Editing a minibinder against an HNH nuclease domain-containing protein

The target is an HNH nuclease domain-containing protein from Actinomycetes.

Target sequence: MDVSHKQIVDYWAAVEDESGLAVDWAEAHERCWRCGYRSRLERCHIIPDSLGGRASPDNLVLLCGRCHREAPNHAEPEYMWRWLRATCVPLYDTYWTIRGTAEFEVMFGRKPLECLLAAGIAVDELTDGFRAVLKDEFARAVIHFGEGRLNPSTIACIMAEAERKLAHHHGVTLPDEPVTRANQWMFGARS

Starting binder: MRRRLRRELRRAYRAAVARARRLDGADRLADLVFINVQFSLFGESPDATPRELREAIEVFRRLAR

Structure prediction before any mutation:
């Protein structure tokens, strides 16, 4: 007999202070405990079944299929908790915009807006300007809101276009590609 | 850096996120992107000055209204 989602949620809600998770327990039966995607959730063993983990509420968490494929598969249960706790706000859009910001850093070797701040443009001006340009860029991109298909690479491209346009408006020169070395395997041989 | 300012920043960040969550579509994603960029630049940086932290807090509080 499979342990129900309700049993799993009820168990961890009762010990939430000990778990340290930022899960909204009212929605925990329907939202992924890592990314917040609203879907039919999968039971994920903390200690894997193949390594003797029991199918009991204290050894199960609820994840969407995408996050379940990424979950730690390891005998040490603390890695599961570290992985889940790293999601400070397990809300779908929040999680994937954080992943998009990380992807931007991989692609460009810097944080979004870093160059505009360094050029002395006021935070208040960037707040209004960047938000306005982002709204336009999201409207031009093919993005699947709320369907488990938010693509961090696409979000990073949207950030980059918005930053480029905002930099142009302020007369700020952004670093030229290819200052990042992430995909320059053959250039690493020149050291 | 001041543990108090960083706690206040995290609190303001969460409030801004909660407000943005009530928006739809592109507006929601745009605000969330900006909020997380701002938090990455100041909330996660050990080099942020007290002035920069206070400015980021005020931005998040404005967005949370």
């Amino acid at each position: 007999m499979d342990v129900s989602h309700k049993q799993i949620v009820d168990y961890w809600a009762a010990v939430e202070d000990e778990s340290g998770l930022a899960v909204d327990w009212a929605e925990a039966h329907e939202r992924c405990w890592r990314c917040g995607y609203r879907s039919r959730l999968e039971r994920c063993h903390i200690i894997p079944d193949s390594l003797g983990g029991r199918a009991s509420p204290d050894n199960l968490v609820l994840l969407c299929g995408r996050c379940h494929r990424e979950a730690p598969n390891h005998a040490e249960p603390e890695y599961m908790w570290r992985w889940l706790r790293a999601t400070c706000v397990p809300l779908y859009d929040t999680y994937w915009t954080i992943r998009g910001t990380a992807e931007f850093e991989v692609m460009f070797g810097r944080k979004p807006l870093e160059c505009l701040l360094a050029a002395g443009i006021a935070v208040d001006e960037l707040t209004d300007g960047f938000r306005a340009v982002l709204k336009d860029e999201f409207a031009r991109a093919v993005i699947h809101f709320g369907e488990g298909r938010l693509n961090p690479s696409t979000i990073a491209c949207i950030m980059a276009e918005a930053e480029r346009k905002l930099a142009h408006h302020h007369g700020v020169t952004l670093p030229d590609e290819p200052v990042t070395r992430a995909n320059q395997w053959m250039f690493g041989a020149r050291s | 850096m001041r543990r108090r300012l960083r706690r206040e920043l995290r609190r303001a960040y969460r409030a801004a996120v909660a407000r943005a969550r009530r928006l739809d579509g592109a507006d929601r994603l745009a605000d969330l992107v900006f909020i997380n960029v701002q938090f990455s630049l100041f909330g996660e940086s050990p080099d942020a000055t007290p002035r920069e932290l206070r400015e980021a807090i005020e931005v998040f509080r404005r967005l949370a209204r």

All structures and binding outcomes here are computational predictions, and none has been measured.

1. Problem: Do proline in place of the binder's Asp31 and tyrosine in place of its Phe34 do anything to binding? Solution: Yes, they weaken predicted binding, so the starting design remains the baseline. In helix 2, position 31 loses its salt bridge to target Arg131. The binder also sits differently: Phe34 lies against target Leu113, Thr127, Phe130 and Arg131, whereas Tyr34 meets Thr94, Thr97 and Ile98. Proline may distort the helix, but either edit could be responsible.

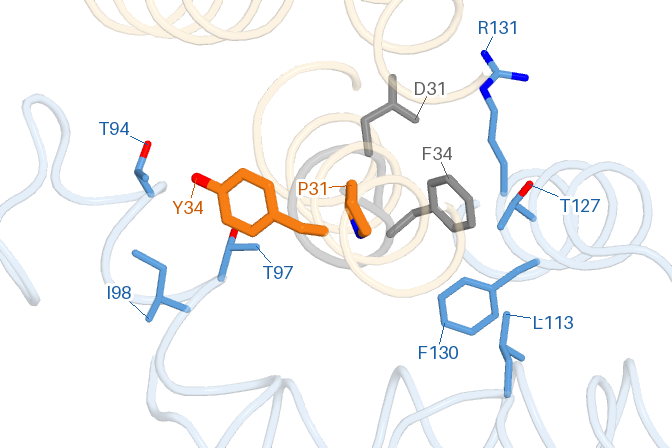
Proline in place of Asp31 and tyrosine in place of Phe34, with old side chains gray, new ones orange and target residues, including Thr97 and Arg131, blue. In every panel, a dashed line is a polar contact in that particular model; the text counts only contacts that most of the models share.

2. Problem: Could isoleucine in place of Val17 and phenylalanine in place of Ala30 boost affinity? Solution: No, predicted binding falls sharply. Val17, in helix 1, only grazes the target, while Ala30 fits against target Leu134 and Lys135. A ring may be too large there, though the mutant cannot be placed reliably enough to tell.

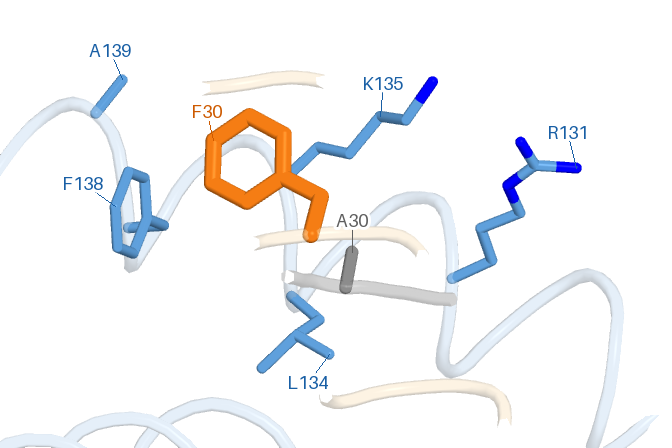
Phenylalanine in place of Ala30, with target Leu134, Lys135 and Phe138.

3. Problem: Is the mutant with glutamate in place of Leu29 a stronger binder than the baseline? Solution: Yes, it is predicted to be stronger, and it becomes the baseline. This helix 2 position keeps target Phe138 but leaves Asp93 and Leu150. Meanwhile, binder Tyr13, Arg14 and Val17 settle against target Leu91 as binder Arg21 releases it. The benefit may come from this reseating of helix 1, since the glutamate forms no salt bridge with the target.

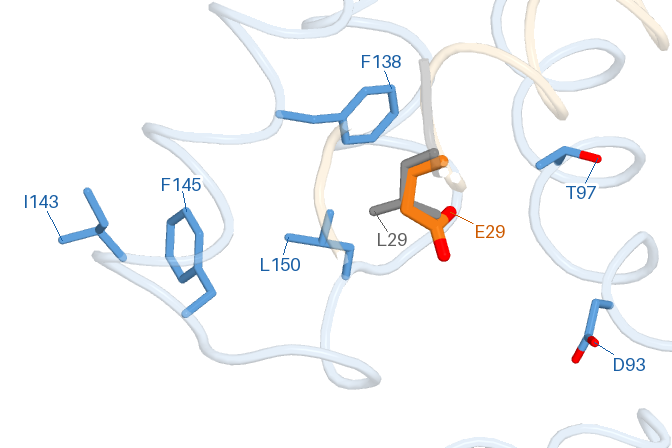
Glutamate in place of Leu29, with target Asp93, Phe138 and Leu150.

4. Problem: How does isoleucine in place of Val33 affect the thermodynamic favourability of binding? Solution: It is predicted to go down, so valine stays. Both side chains reach from helix 2 to target Thr97, Leu134, Phe138 and Met159. Nearby, binder Asp27 gains a salt bridge to target Lys135, but binder Ala26 loses target Phe138. The extra carbon may overfill a site that valine already fits.

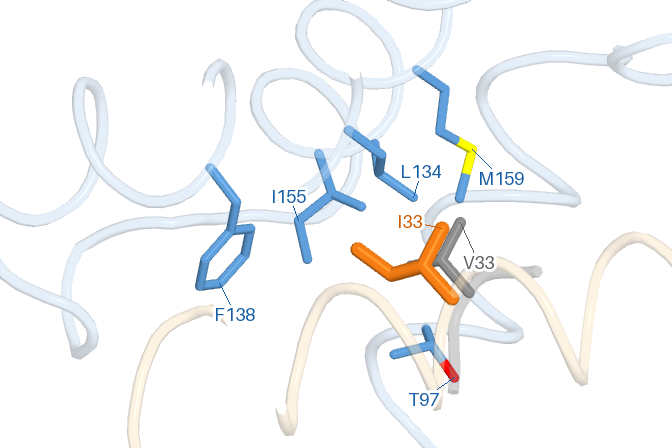
Isoleucine in place of Val33, with target Thr97, Leu134, Phe138 and Met159.

5. Problem: Do serine in place of Ala26 and threonine in place of Phe34 change binding at all? Solution: Yes, they strengthen it in the prediction, and both are kept. Ser26 retains alanine's contacts with target Phe138 and Ala139. Thr34 keeps only target Thr127, but binder Val37 now reaches target Phe130, binder Asp31 rests against target Arg131, and binder Gln38 hydrogen-bonds to Thr127. Removing the ring may let helix 2 settle closer, although neither edit is tested alone.

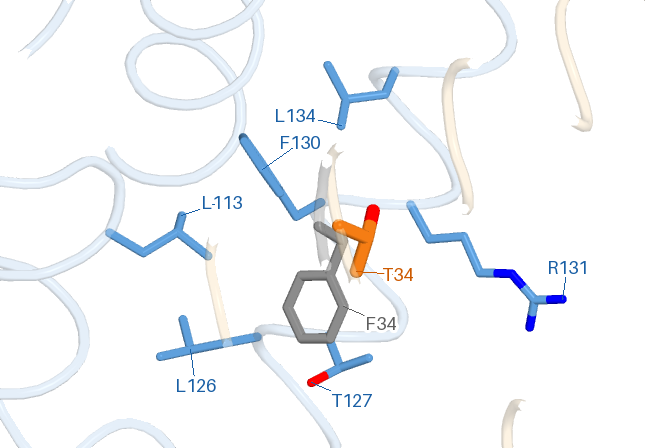
Threonine in place of Phe34, with target Thr127, Phe130 and Arg131.

6. Problem: Could glutamine in place of Val17 and leucine in place of Ser26 raise affinity? Solution: No, computed binding is much weaker. Gln17 keeps target Leu91 but loses Thr94, Leu26 adds target Val142, and binder Arg21 slips off target Tyr92. A polar side chain may suit the greasy Leu91 poorly, or leucine may crowd the start of helix 2.

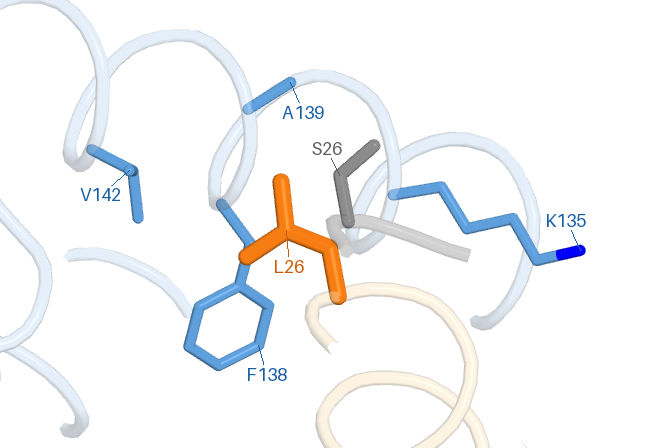
Leucine in place of Ser26, with target Phe138, Ala139 and Val142.

7. Problem: Does glutamate in place of Ala30 make a stronger binder than the baseline? Solution: No, a far weaker one is predicted. Glu30 still touches target Leu134 and Lys135, but binder Ser26, Asp27 and Asp31 lose their packing against target Ala139, Lys135 and Arg131, respectively. Although the nearby positive charges might seem inviting, the longer side chain probably props this stretch of helix away.

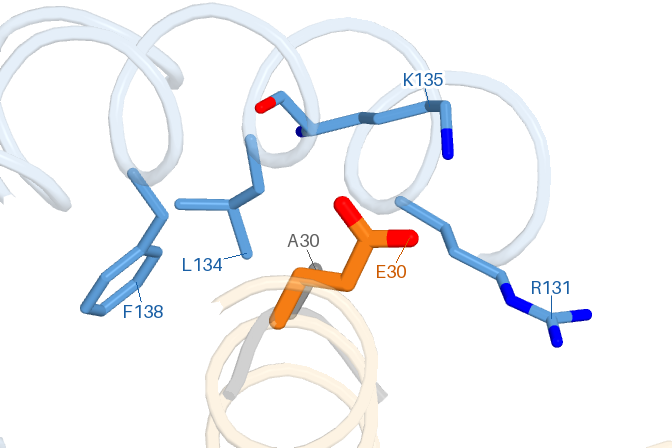
Glutamate in place of Ala30, with target Arg131, Leu134 and Lys135.

8. Problem: What happens to the favourability of binding with lysine in place of Arg21? Solution: It goes down in the prediction. From helix 1, Arg21 lies against target Tyr92 and Asp93 and forms a salt bridge with the latter. Lysine keeps the packing and avoids the like charge of target Arg31, but loses the bridge. Arginine's longer reach and forked tip seem worth that repulsion.

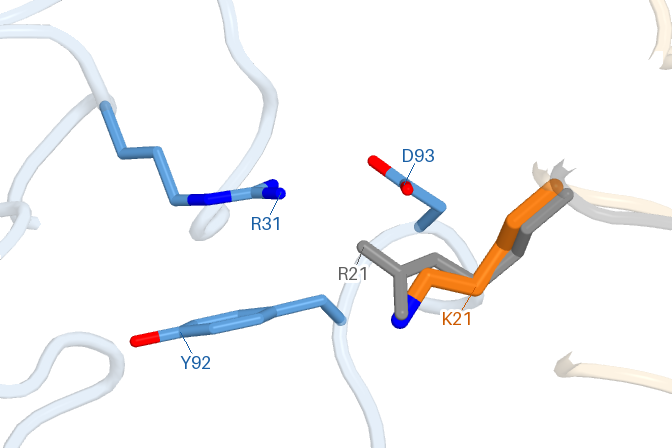
Lysine in place of Arg21, with target Arg31, Tyr92 and Asp93.

9. Problem: Do threonine in place of Tyr13 and asparagine in place of Arg21 have any effect? Solution: Yes, they greatly weaken modelled binding. Thr13 only brushes target Leu91, where tyrosine rests, and binder Val17 loses its hold there too. Asn21 trades the salt bridge to target Asp93 for a hydrogen bond and leaves target Tyr92. Together, the shorter side chains appear to loosen helix 1.

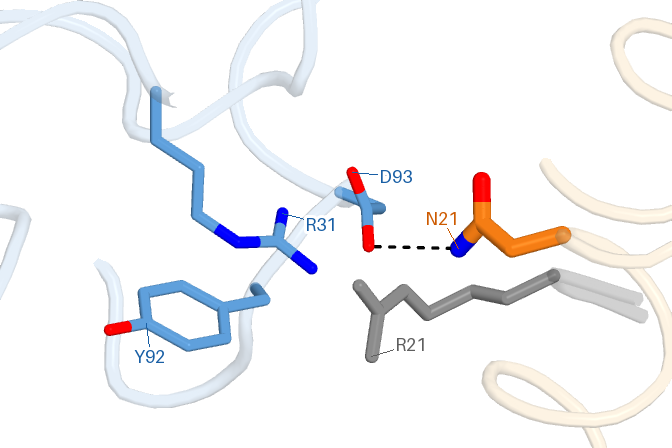
Asparagine in place of Arg21, with target Arg31, Tyr92 and Asp93.

10. Problem: Could lysine in place of Arg19, asparagine in place of Asp31, phenylalanine in place of Gln38 and arginine in place of Glu58 boost affinity? Solution: Yes, they are expected to, and this mutant becomes the baseline. Phe38 exchanges a hydrogen bond to target Thr127 for packing across Leu113, Val123, Leu126 and Thr127, a largely hydrophobic patch suited to a ring. In helix 3, Arg58 forms a salt bridge to target Asp124, where glutamate has no lasting contact. Asn31 holds target Arg131 by a hydrogen bond instead of a salt bridge, and position 19 stays off the interface. Phe38 and Arg58 are plausible contributors, but no edit is isolated.

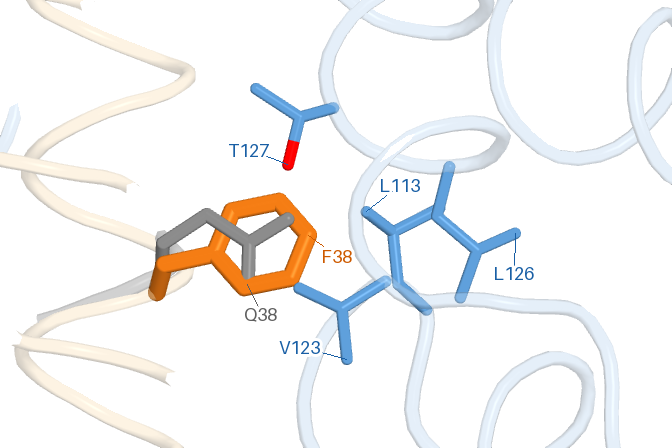
Phenylalanine in place of Gln38, with target Leu113, Val123, Leu126 and Thr127.

11. Problem: Is the mutant with isoleucine in place of Leu41 stronger than the baseline? Solution: No, it is predicted to be about equivalent, and leucine stays. Late in helix 2, isoleucine keeps target Lys111 and swaps Glu114 for Leu117, which binder Phe38 now also touches. One hydrophobic arrangement seems as good as the other.

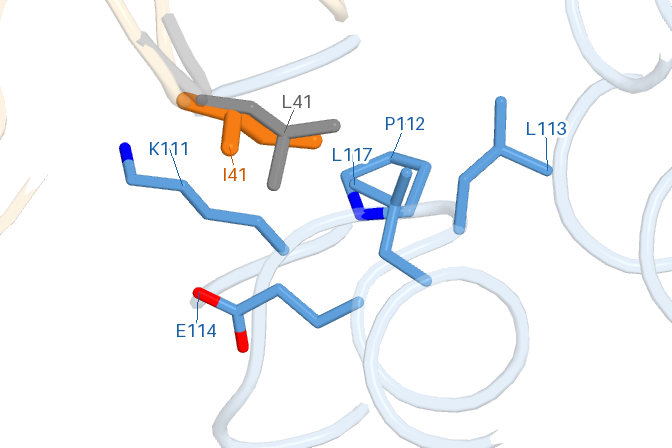
Isoleucine in place of Leu41, with target Lys111, Glu114 and Leu117.

12. Problem: How is the favourability of binding affected by glutamine in place of Asn36 and leucine in place of Ala56? Solution: As computed, it is essentially unaffected, and the baseline stands. Gln36 still lies against target Thr97 and Ile98 but lacks asparagine's hydrogen bonds to Thr101 and the Thr97 backbone. Position 56, in helix 3, has no persistent target contact either way. Those bonds may add little, or the edits may offset each other.

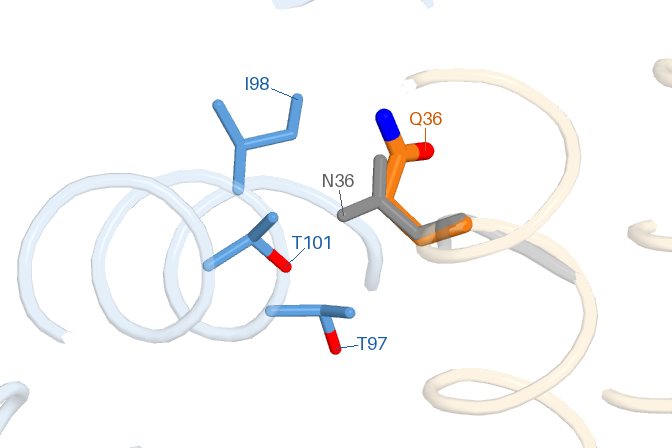
Glutamine in place of Asn36, with target Thr97, Ile98 and Thr101.

13. Problem: Do lysine in place of Arg21 and glutamate in place of Leu41 do anything to binding? Solution: Yes, they are predicted to weaken it. Lys21 again lacks the salt bridge to target Asp93, and here loses target Tyr92 too. Glu41 brings a negative charge near target Glu114. That repulsion may hurt, but the lysine edit is unfavourable even alone, so glutamate's share is uncertain.

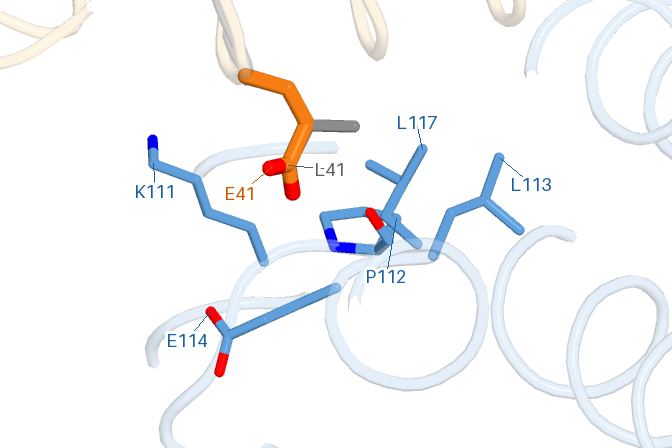
Glutamate in place of Leu41, with target Lys111, Glu114 and Leu117.

14. Problem: Could lysine in place of Ala30 and proline in place of Leu41 improve affinity? Solution: No, predicted affinity drops steeply. Lys30 puts bulk and positive charge beside target Arg131, and binder Ser26 loses its hydrogen bond to the backbone of target Lys135. Pro41 gives up target Lys111 and Glu114 and may disrupt the helix. Either edit could hurt, though crowding at position 30 would fit the phenylalanine and glutamate mutants as well.

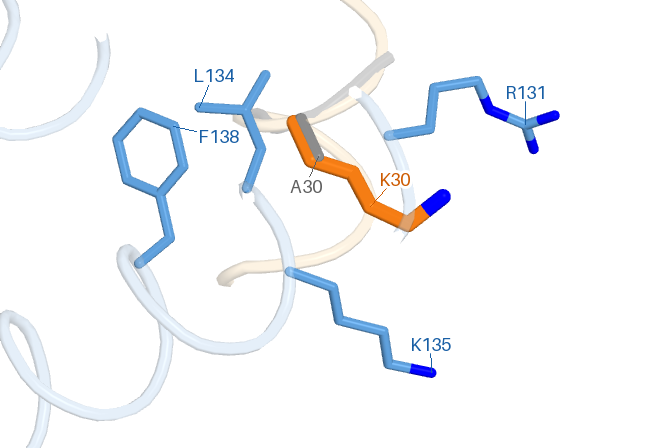
Lysine in place of Ala30, with target Arg131, Leu134 and Lys135.

15. Problem: Does phenylalanine in place of Arg58 give a stronger binder than the baseline? Solution: No, modelled binding is about level, and arginine stays. The ring lies against target Val123 and Asp124, while the salt bridges from binder positions 58 and 62 to Asp124 disappear, as does that from binder Arg28 to target Asp93. New packing may roughly repay the lost charge pairs.

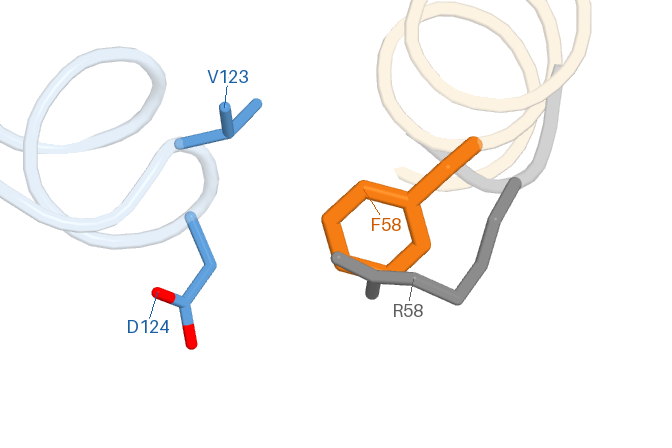
Phenylalanine in place of Arg58, with target Val123 and Asp124.

16. Problem: How do tyrosine in place of Asn31 and asparagine in place of Thr34 affect the favourability of binding? Solution: It is computed to fall. Tyr31 touches target Arg131 without the former hydrogen bond. Asn34 keeps target Thr127 and Phe130, adding Arg131 and a hydrogen bond to the Thr127 backbone. Farther off, binder Arg21 loses its packing against target Tyr92 and Asp93. These losses, or the cost of burying an amide, may outweigh the gains.

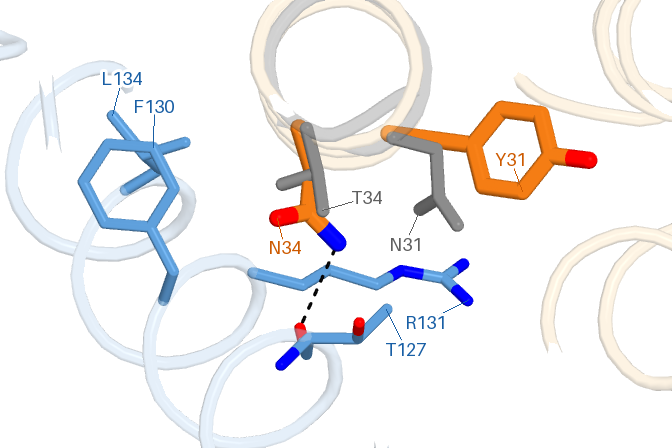
Tyrosine in place of Asn31 and asparagine in place of Thr34, with target Thr127, Phe130 and Arg131.

17. Problem: Do alanine in place of Leu9 and glutamine in place of Asn36 change binding at all? Solution: Yes, they strengthen predicted binding, and both are kept. Position 9, in helix 1, has no lasting target contact before or after. Gln36 rests against target Thr97, Ile98 and Thr101, again without asparagine's hydrogen bonds. The contacts do not explain the gain, and glutamine's earlier pairing is neutral, so neither edit can take the credit.

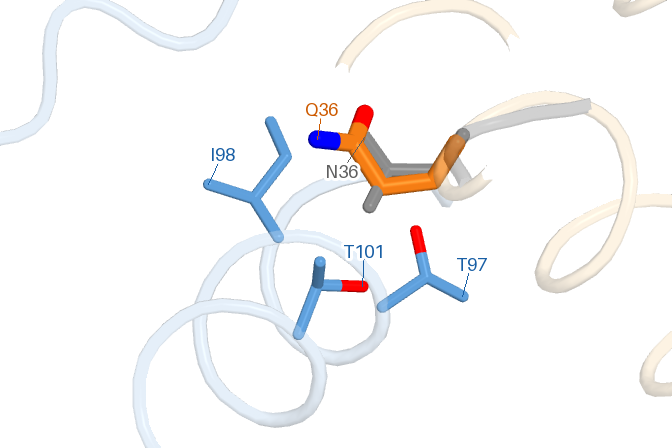
Glutamine in place of Asn36, with target Thr97, Ile98 and Thr101.

Mutant 17 is the best design overall, with predicted binding far stronger than at the start. It carries Ala9, Lys19, Ser26, Glu29, Asn31, Thr34, Gln36, Phe38 and Arg58.

Final binder: MRRRLRREARRAYRAAVAKARRLDGSDREANLVTIQVFFSLFGESPDATPRELREAIRVFRRLAR

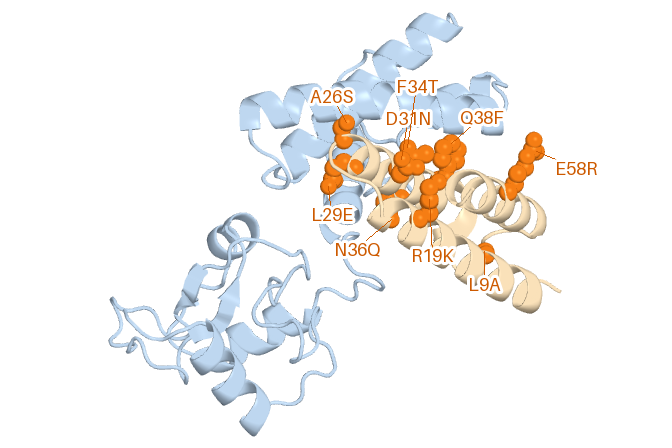
The final complex, with the target pale blue, the binder pale orange and side chains that differ from the start as orange spheres.

What does this target want from a binder? The predictions favour a closely fitting helix 2 with a hydrophobic centre: binder Val33 against target Leu134, Phe138 and Met159, binder Val37 against target Leu113 and Phe130, and binder Phe38 against target Leu113 and Leu126. Leucine or isoleucine serves at binder position 41. Small side chains are favoured at 26, 30 and 34, with alanine at 30 the best supported, while binder Asn31 offers a hydrogen bond to target Arg131.

On the flanks, the predictions favour binder Tyr13 and Val17 covering target Leu91, and arginine at binder position 21 pairing with target Asp93. Binder Arg58 and Arg62 meet the target's acidic patch of Asp124 and Asp128, although phenylalanine does about as well at 58. The predictions argue against enlarging binder positions 30 or 33 and against shortening Arg21. Less certainly, because these edits come paired with others, they also disfavour proline in helix 2 and a negative charge beside target Glu114.